# Fitting a nanobody to the ATP-PPase domain of GMP synthase

How does a binder grip a surface where oily side chains lie among charged ones? Covering the oily groups is favorable, but covering a charge without giving it a partner is costly. That is the problem at this site on the ATP-PPase domain of glutamine-hydrolyzing GMP synthase from Flavobacterium psychrophilum.

Target sequence: FTPNAFVSDMVAELKEKLQDDKVVLGLSGGVDSTVAAVLLHQAIGKNLYCIFVNNGLLRKNEFQSVLDQYKGMGLNVKGVDAGDRFLSELAGISDPETKRKTIGRVFIEVFDDESKIIENVKWLAQGTIYPDVIESVSVKGPSATIKSHHNVGGLPDYMKLQIVEPLRMLFKDEVRRVGATLGIDAELLGR

Starting nanobody (VHH, 123 residues): QLQLQESGPGLVKPSETLSLTCTVSGGSIRSSLYLWGWIRQPPGKGLEWIGDIHFRGVTDYNPSLENRVTISVDTSKNQFSLKLSSVTAADTAVYYCARLGRKNIGEKEVDVRGQGTLVTVSS

Co-folded model of the target and the binder:
Amino acid sequence: FTPNAFVSDMVAELKEKLQDDKVVLGLSGGVDSTVAAVLLHQAIGKNLYCIFVNNGLLRKNEFQSVLDQYKGMGLNVKGVDAGDRFLSELAGISDPETKRKTIGRVFIEVFDDESKIIENVKWLAQGTIYPDVIESVSVKGPSATIKSHHNVGGLPDYMKLQIVEPLRMLFKDEVRRVGATLGIDAELLGR
Amino acid sequence: QLQLQESGPGLVKPSETLSLTCTVSGGSIRSSLYLWGWIRQPPGKGLEWIGDIHFRGVTDYNPSLENRVTISVDTSKNQFSLKLSSVTAADTAVYYCARLGRKNIGEKEVDVRGQGTLVTVSS
Repeated sequence: FTPNAFVSDMVAELKEKLQDDKVVLGLSGGVDSTVAAVLLHQAIGKNLYCIFVNNGLLRKNEFQSVLDQYKGMGLNVKGVDAGDRFLSELAGISDPETKRKTIGRVFIEVFDDESKIIENVKWLAQGTIYPDVIESVSVKGPSATIKSHHNVGGLPDYMKLQIVEPLRMLFKDEVRRVGATLGIDAELLGR
Repeated sequence: QLQLQESGPGLVKPSETLSLTCTVSGGSIRSSLYLWGWIRQPPGKGLEWIGDIHFRGVTDYNPSLENRVTISVDTSKNQFSLKLSSVTAADTAVYYCARLGRKNIGEKEVDVRGQGTLVTVSS
């Protein structure tokens, strides 16, 4: 595994697959979504639309600082401060499992609302990595492979965007090495 | 332009192993975004997904077949293969190799397909 070769090959493959199509990506402030975003940006530039959701768990200056870092990388990113919405939806919930599911659901609802503003979006990009793949439950039948999510806050079944997962076959250490090759700040890679 | 071509015996005896190879031309098997898969169509029936492989060696198999199926890749030859053991007459079908992409969450789609090869299981 050579990070430079991976970047070159992935950017070329993304260009061929995505062409001039518009792609939406949810940024979490984490390494996986950040590396996926930078790879896609190198491949499709302005056709990548990033949405960075503040769920109220980040400090106010941290959200703005991370958003500024994304913009400094040249990403087309929209920051969405949804902290009040998350607080409202979590009110009165004490069960950790229910909290986690509620956080995931509200994130998806905010993301879906924001992605609908983007005209003619065809693709959803995800920062899925190999451990996420092997942990997924897959129901297999004569016709098709099925869901990659089964617990907390997955994308709604009704969302009809095509999926692209540039990091799907990478381990976390490989993702971090790719991020370093891409020039991503060590502080973001450490998150 | 990418092309896929199946090769292998068209006749296999019951209880033996069906073995097919797919040769990829006009492109590289070393794709990070696509999978290399096998599908089949028994006479008078619909398409059935058998399984697929990523060029790094990761496989995914149809649960109804997984005990009998092995898919492998040889990147040096730009080829991938199918072995289906302990065949019966029910395994008679047209077998296709394919490049598979993700359509959406939980679905795969055939991006490029070979012309298909008939494999008959008969004594």

All structures, and all verdicts on whether binding rises, falls or holds, are computed rather than measured. Numbering runs sequentially along each chain, not by an antibody scheme. Each candidate is made from the best design so far, called the baseline, and compared with it. The first baseline is the starting nanobody, which has no reliably modelled position on the target.

## 1. D60N and K103D

Do D60N in CDR2 and K103D in CDR3 confer improved recognition of the target?

Result: No; predicted recognition is just as poor. One change removes a negative charge from the binder and the other turns a positive charge negative. Neither design settles convincingly on the target, so there are no contacts to interpret. The baseline stays.

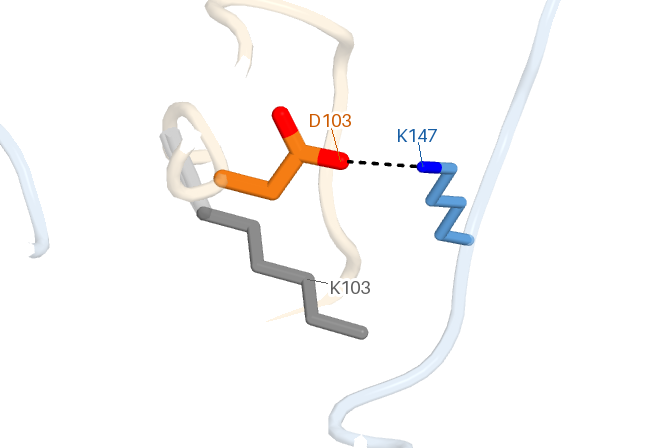
K103D with target K147, showing the old side chain in gray, the new one in orange and the target in blue. These views use one predicted model apiece and draw its polar contacts as dashes; some don't hold up in repeat predictions, and the text doesn't count them.

## 2. R102L and E109R

If the baseline acquires R102L and E109R, both in CDR3, which way does binding move?

Result: Probably nowhere; the prediction stays equally poor. Replacing an arginine with an oily side chain and reversing a glutamate's charge still leaves the binder without a dependable placement. Neither change is kept.

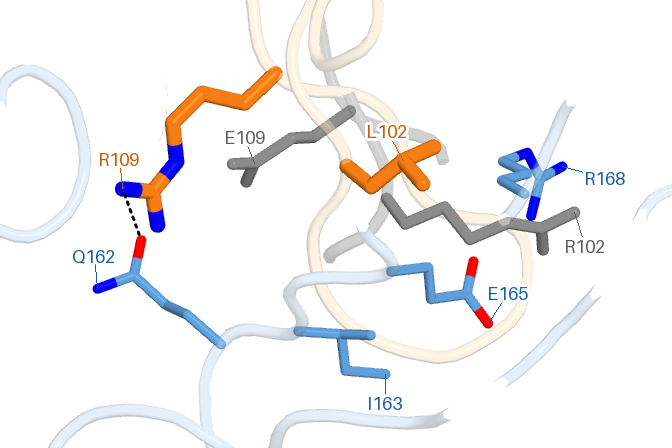
R102L and E109R with target Q162, I163, E165 and R168.

## 3. S32Y

Does S32Y in CDR1 make this nanobody a better binder?

Result: Yes, it is predicted to be far better. Where the serine version has no trustworthy pose, binder Y32 rests against target F6, M10 and L170, and its backbone hydrogen-bonds to target E13. The aromatic ring probably anchors the loop by covering a hydrophobic patch that serine is too small to reach. S32Y enters the baseline.

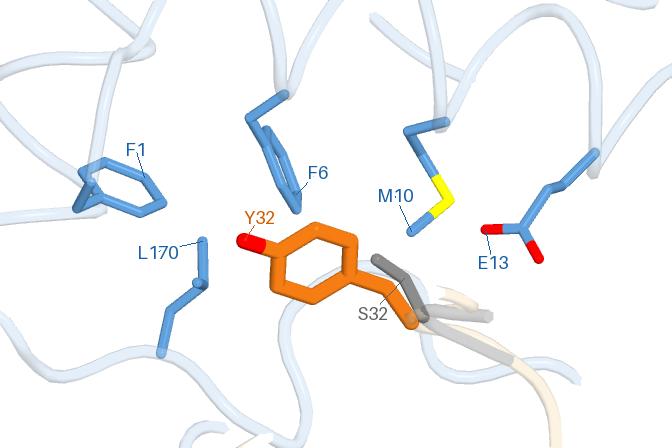
S32Y with target F1, F6, M10, E13 and L170.

## 4. K103W

With K103W in CDR3, does the binder still hold onto the target as well as before?

Result: No, it is expected to hold on less well. Binder K103 makes a backbone-to-backbone hydrogen bond with target I163. Tryptophan gives that up and lies against target K147, H150, K160, L161 and Q162, while binder I105 leaves target I163.

Binder Y34 gains a hydrogen bond to target K17, and binder L47 and W49 reach target I146. The bulky ring may disturb the seating of CDR3 by more than these additions repay. The baseline keeps K103.

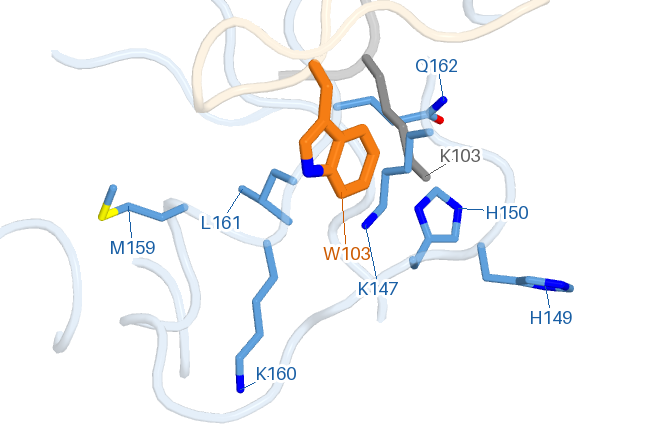
K103W with target K147, H149, H150, M159, K160, L161 and Q162.

## 5. G106W

Would swapping the baseline for the CDR3 variant G106W improve our hit?

Result: No, it is a lateral move in the prediction. Binder G106 has no lasting target contact, whereas tryptophan meets target V152 and L155. Binder Y34, W49 and K103 also pick up target K17, I146 and S148, respectively. The contacts do not explain why this brings no benefit. Glycine stays.

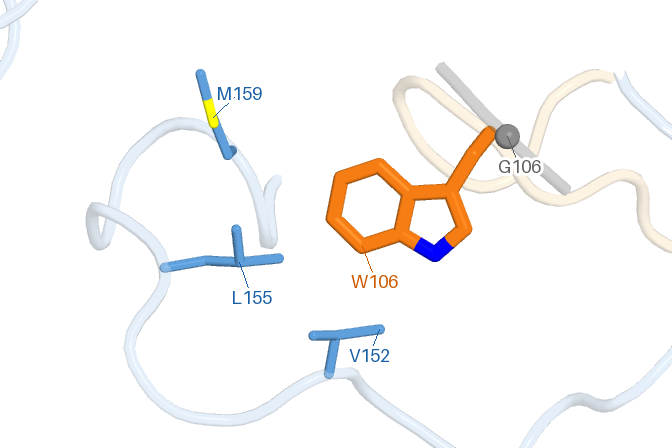
G106W with target V152, L155 and M159.

## 6. N104V

Is the CDR3 variant N104V worth pursuing for binding?

Result: Not for binding, which is computed to be about the same. Binder N104 only grazes target M159, L161 and I163. Valine sits against these and target L124, and forms a backbone-to-backbone hydrogen bond with L161. Binder Y34 also bonds to target K17, and binder W49 and L100 touch target I146.

However, binder K103 and I105 lose their contacts with target I163, so gains and losses plausibly cancel. The baseline is unchanged.

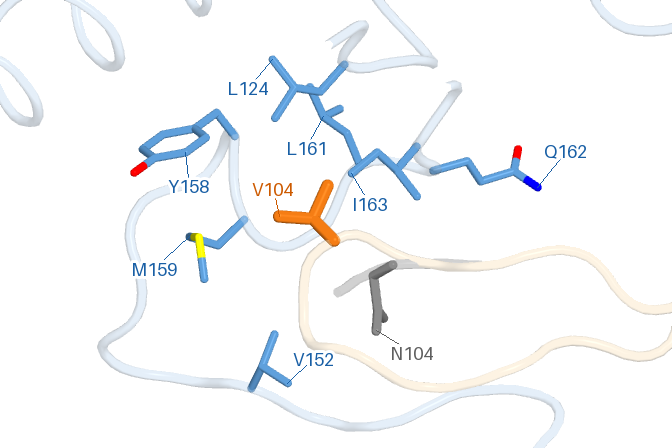
N104V with target L124, V152, Y158, M159, L161, Q162 and I163.

## 7. H54Y

Does H54Y in CDR2 improve recognition of the target?

Result: No, predicted recognition is far worse. Either ring touches target M169, but with tyrosine the binder shifts. Binder R56 loses its hydrogen bond to the target M169 backbone, and binder V58 and R102 come away from target Y130 and R168, respectively.

New contacts from binder Y34 to target K17, and from binder W49 to target A144 and T145, do not compensate. Tyrosine is probably too long for this spot and displaces its neighbors. Histidine stays.

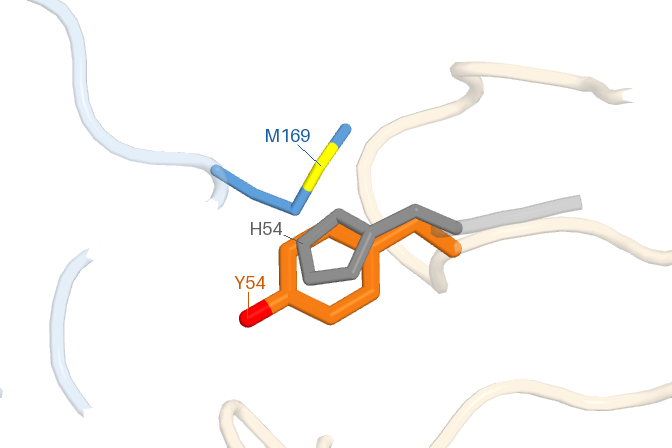
H54Y with target M169.

## 8. L33F and N104V

Suppose the baseline takes on L33F in CDR1 and N104V in CDR3: which direction would binding move?

Result: Downward, the prediction says. Binder F33 retains leucine's contacts with target M10, E13, L14 and K17 and adds V164 and P166, but the pose moves. Binder V104 finds no steady partner, binder R102 stops packing against target R168, and binder K103 loses its bond to target I163. Meanwhile, binder D60 pairs with target K140, and binder I105 reaches target T145 and S148.

Since N104V alone is neutral, suspicion falls on the larger ring at binder position 33, alone or in combination with the valine. Neither change is kept.

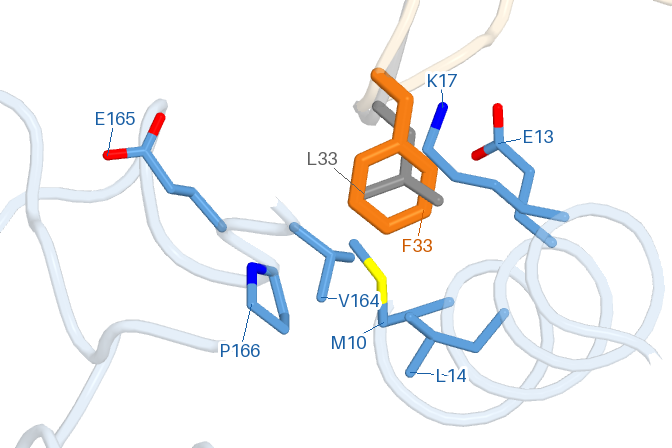
L33F with target M10, E13, L14, K17, V164, E165 and P166.

## 9. R56F

Does R56F in CDR2 make for a better binder?

Result: No, a far worse one by prediction. Binder R56 donates a hydrogen bond to the backbone of target M169 and forms a salt bridge with target E174. A phenylalanine side chain can do neither, and the candidate can no longer be placed with confidence. This suggests that these polar links help fix the binder's orientation. Arginine stays.

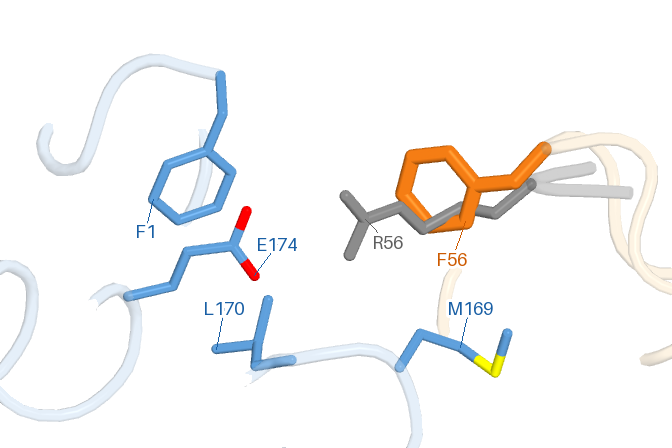
R56F with target F1, M169, L170 and E174.

## 10. R102E

Does the CDR3 variant R102E grip the target as well as the baseline does?

Result: No, its modelled grip is weaker. Binder R102 has mixed surroundings: it forms a salt bridge with target E165 but lies against the like-charged target R168. Glutamate touches target I163 and puts a negative charge near E165, probably turning attraction into repulsion.

The pose shifts, and binder K103 loses its bond to target I163, although binder I105 and G106 gain backbone hydrogen bonds to target S143 and K147, respectively. The baseline stands.

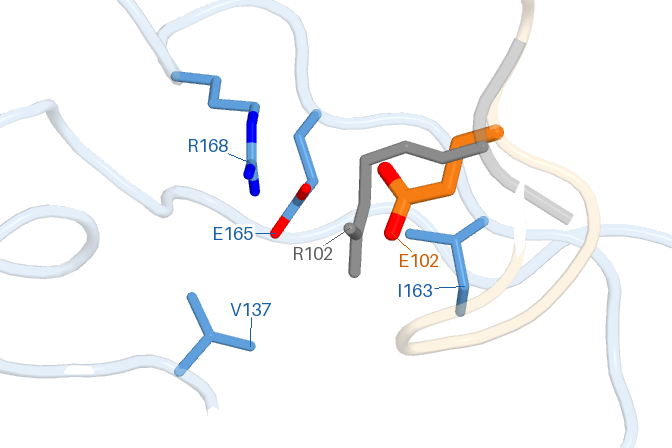
R102E with target V137, I163, E165 and R168.

## 11. S31R and R102L

Would a candidate with S31R in CDR1 and R102L in CDR3 improve our hit?

Result: Yes, it is a predicted improvement. Binder S31 hydrogen-bonds to target E13, while the longer, positive arginine forms salt bridges with E13 and E16 on the same target helix. Binder L102 gives up the salt bridge to target E165 but escapes the like charge of target R168, and it nestles against both of these and target I163.

As the pose adjusts, binder Y32, W49 and E107 gain contact with target D9, G141 and K147, respectively. Both changes are chemically plausible, but neither is tested alone, so the credit cannot be divided. Both enter the baseline.

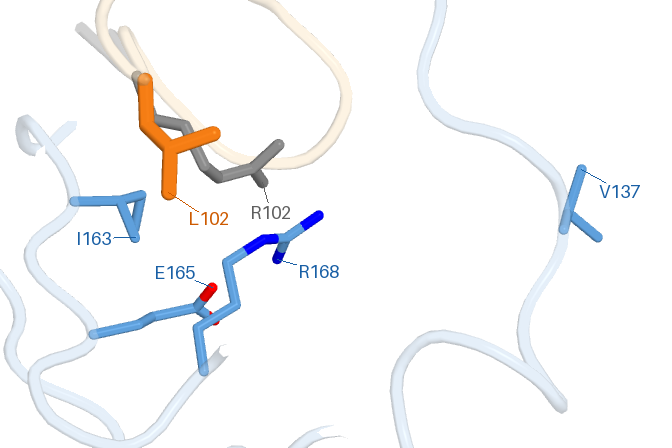
R102L with target V137, I163, E165 and R168.

## 12. E109A

Is E109A in CDR3 worth pursuing?

Result: Not for binding; the prediction is essentially unchanged. Binder E109 merely brushes target Q162, and alanine makes no steady contact, so there is probably little to lose.

Elsewhere, binder P63 and E66 engage target K140, and binder I105 meets target I146. In exchange, binder L33 leaves target K17, and binder E107 loses its packing and salt bridge with target K147. The baseline keeps E109.

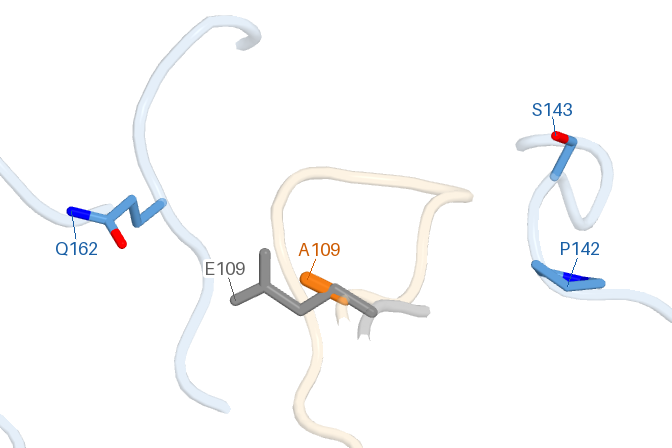
E109A with target P142, S143 and Q162.

## 13. L35W

Does L35W in CDR1 confer better recognition of the target?

Result: Yes, predicted recognition improves. Binder L35 scarcely reaches target M169, whereas tryptophan lies against both R168 and M169 of the target. The pose shifts and binder W49 leaves target G141. The broad indole ring probably fills space that leucine leaves open beside these long side chains. L35W joins the baseline.

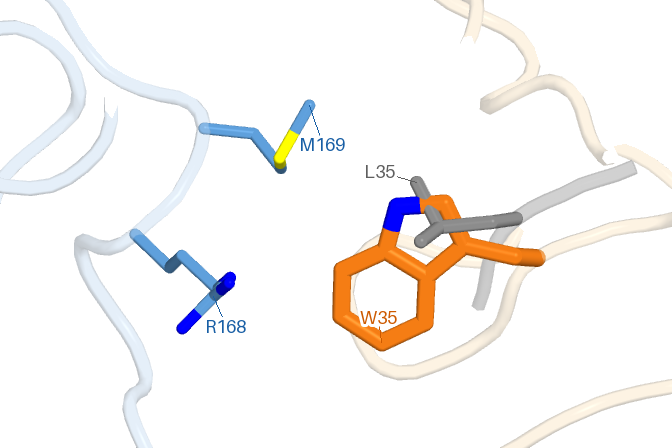
L35W with target R168 and M169.

## 14. R56S and N104R

If the baseline acquires R56S in CDR2 and N104R in CDR3, where does binding go?

Result: Most likely downward, as modelled. Binder S56 only skims target M169, without arginine's hydrogen bond to that backbone or its salt bridge to target E174. Binder R104 trades asparagine's faint contacts for packing against target K160.

The pose moves, and binder W35 and I105 lose target M169 and M159, respectively, while binder Y32, Y34 and E109 gain contacts with target E13, K17 and Q162. Losing R56 is a plausible cause, given candidate 9, but N104R may contribute. Neither change is kept.

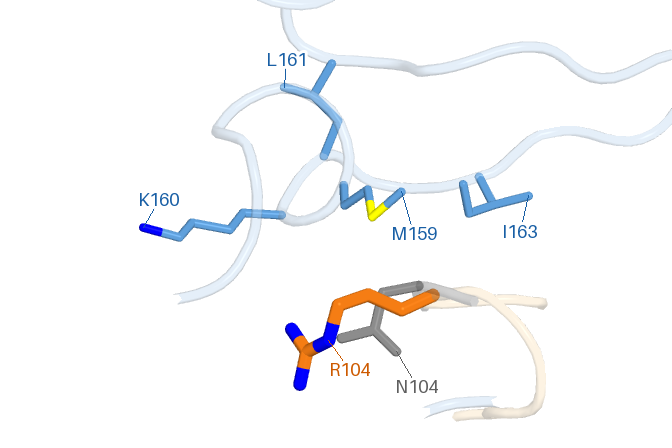
N104R with target M159, K160, L161 and I163.

## What this target asks of a binder

The best design overall is candidate 13, which carries S31R, S32Y, L35W and R102L and is predicted to bind far better than the start.

Final sequence: QLQLQESGPGLVKPSETLSLTCTVSGGSIRRYLYWWGWIRQPPGKGLEWIGDIHFRGVTDYNPSLENRVTISVDTSKNQFSLKLSSVTAADTAVYYCARLGLKNIGEKEVDVRGQGTLVTVSS

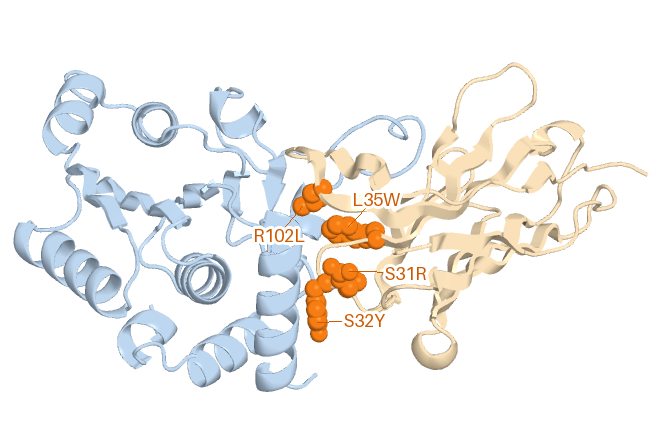
The whole final complex, with the target in pale blue, the binder in pale orange and the side chains changed by S31R, S32Y, L35W and R102L as orange spheres.

In CDR1, the predictions favor an aromatic residue at binder position 32, over target F6 and M10, which is the change with the largest predicted gain. They also favor leucine at binder position 33, against target M10 and L14, and a broad ring at binder position 35, against target R168 and M169. Binder R31, facing target E13 and E16, is favored together with an uncharged binder L102 beside target E165 and R168.

In CDR2, the preferred arrangement gathers binder H54, R56 and V58 around target M169, with the arginine also pairing with target E174. In CDR3, the binder's K103 backbone and I105 side chain meet target I163, though other contacts seem able to stand in for them.

The predictions argue against larger rings at binder positions 54 and 103, and probably 33, against a negative charge at binder position 102, and against removing binder R56. Extra hydrophobic contact at binder positions 104 or 106 earns no clear gain. They favor added bulk where it covers open hydrophobic surface on the target while leaving the polar links of CDR2 intact.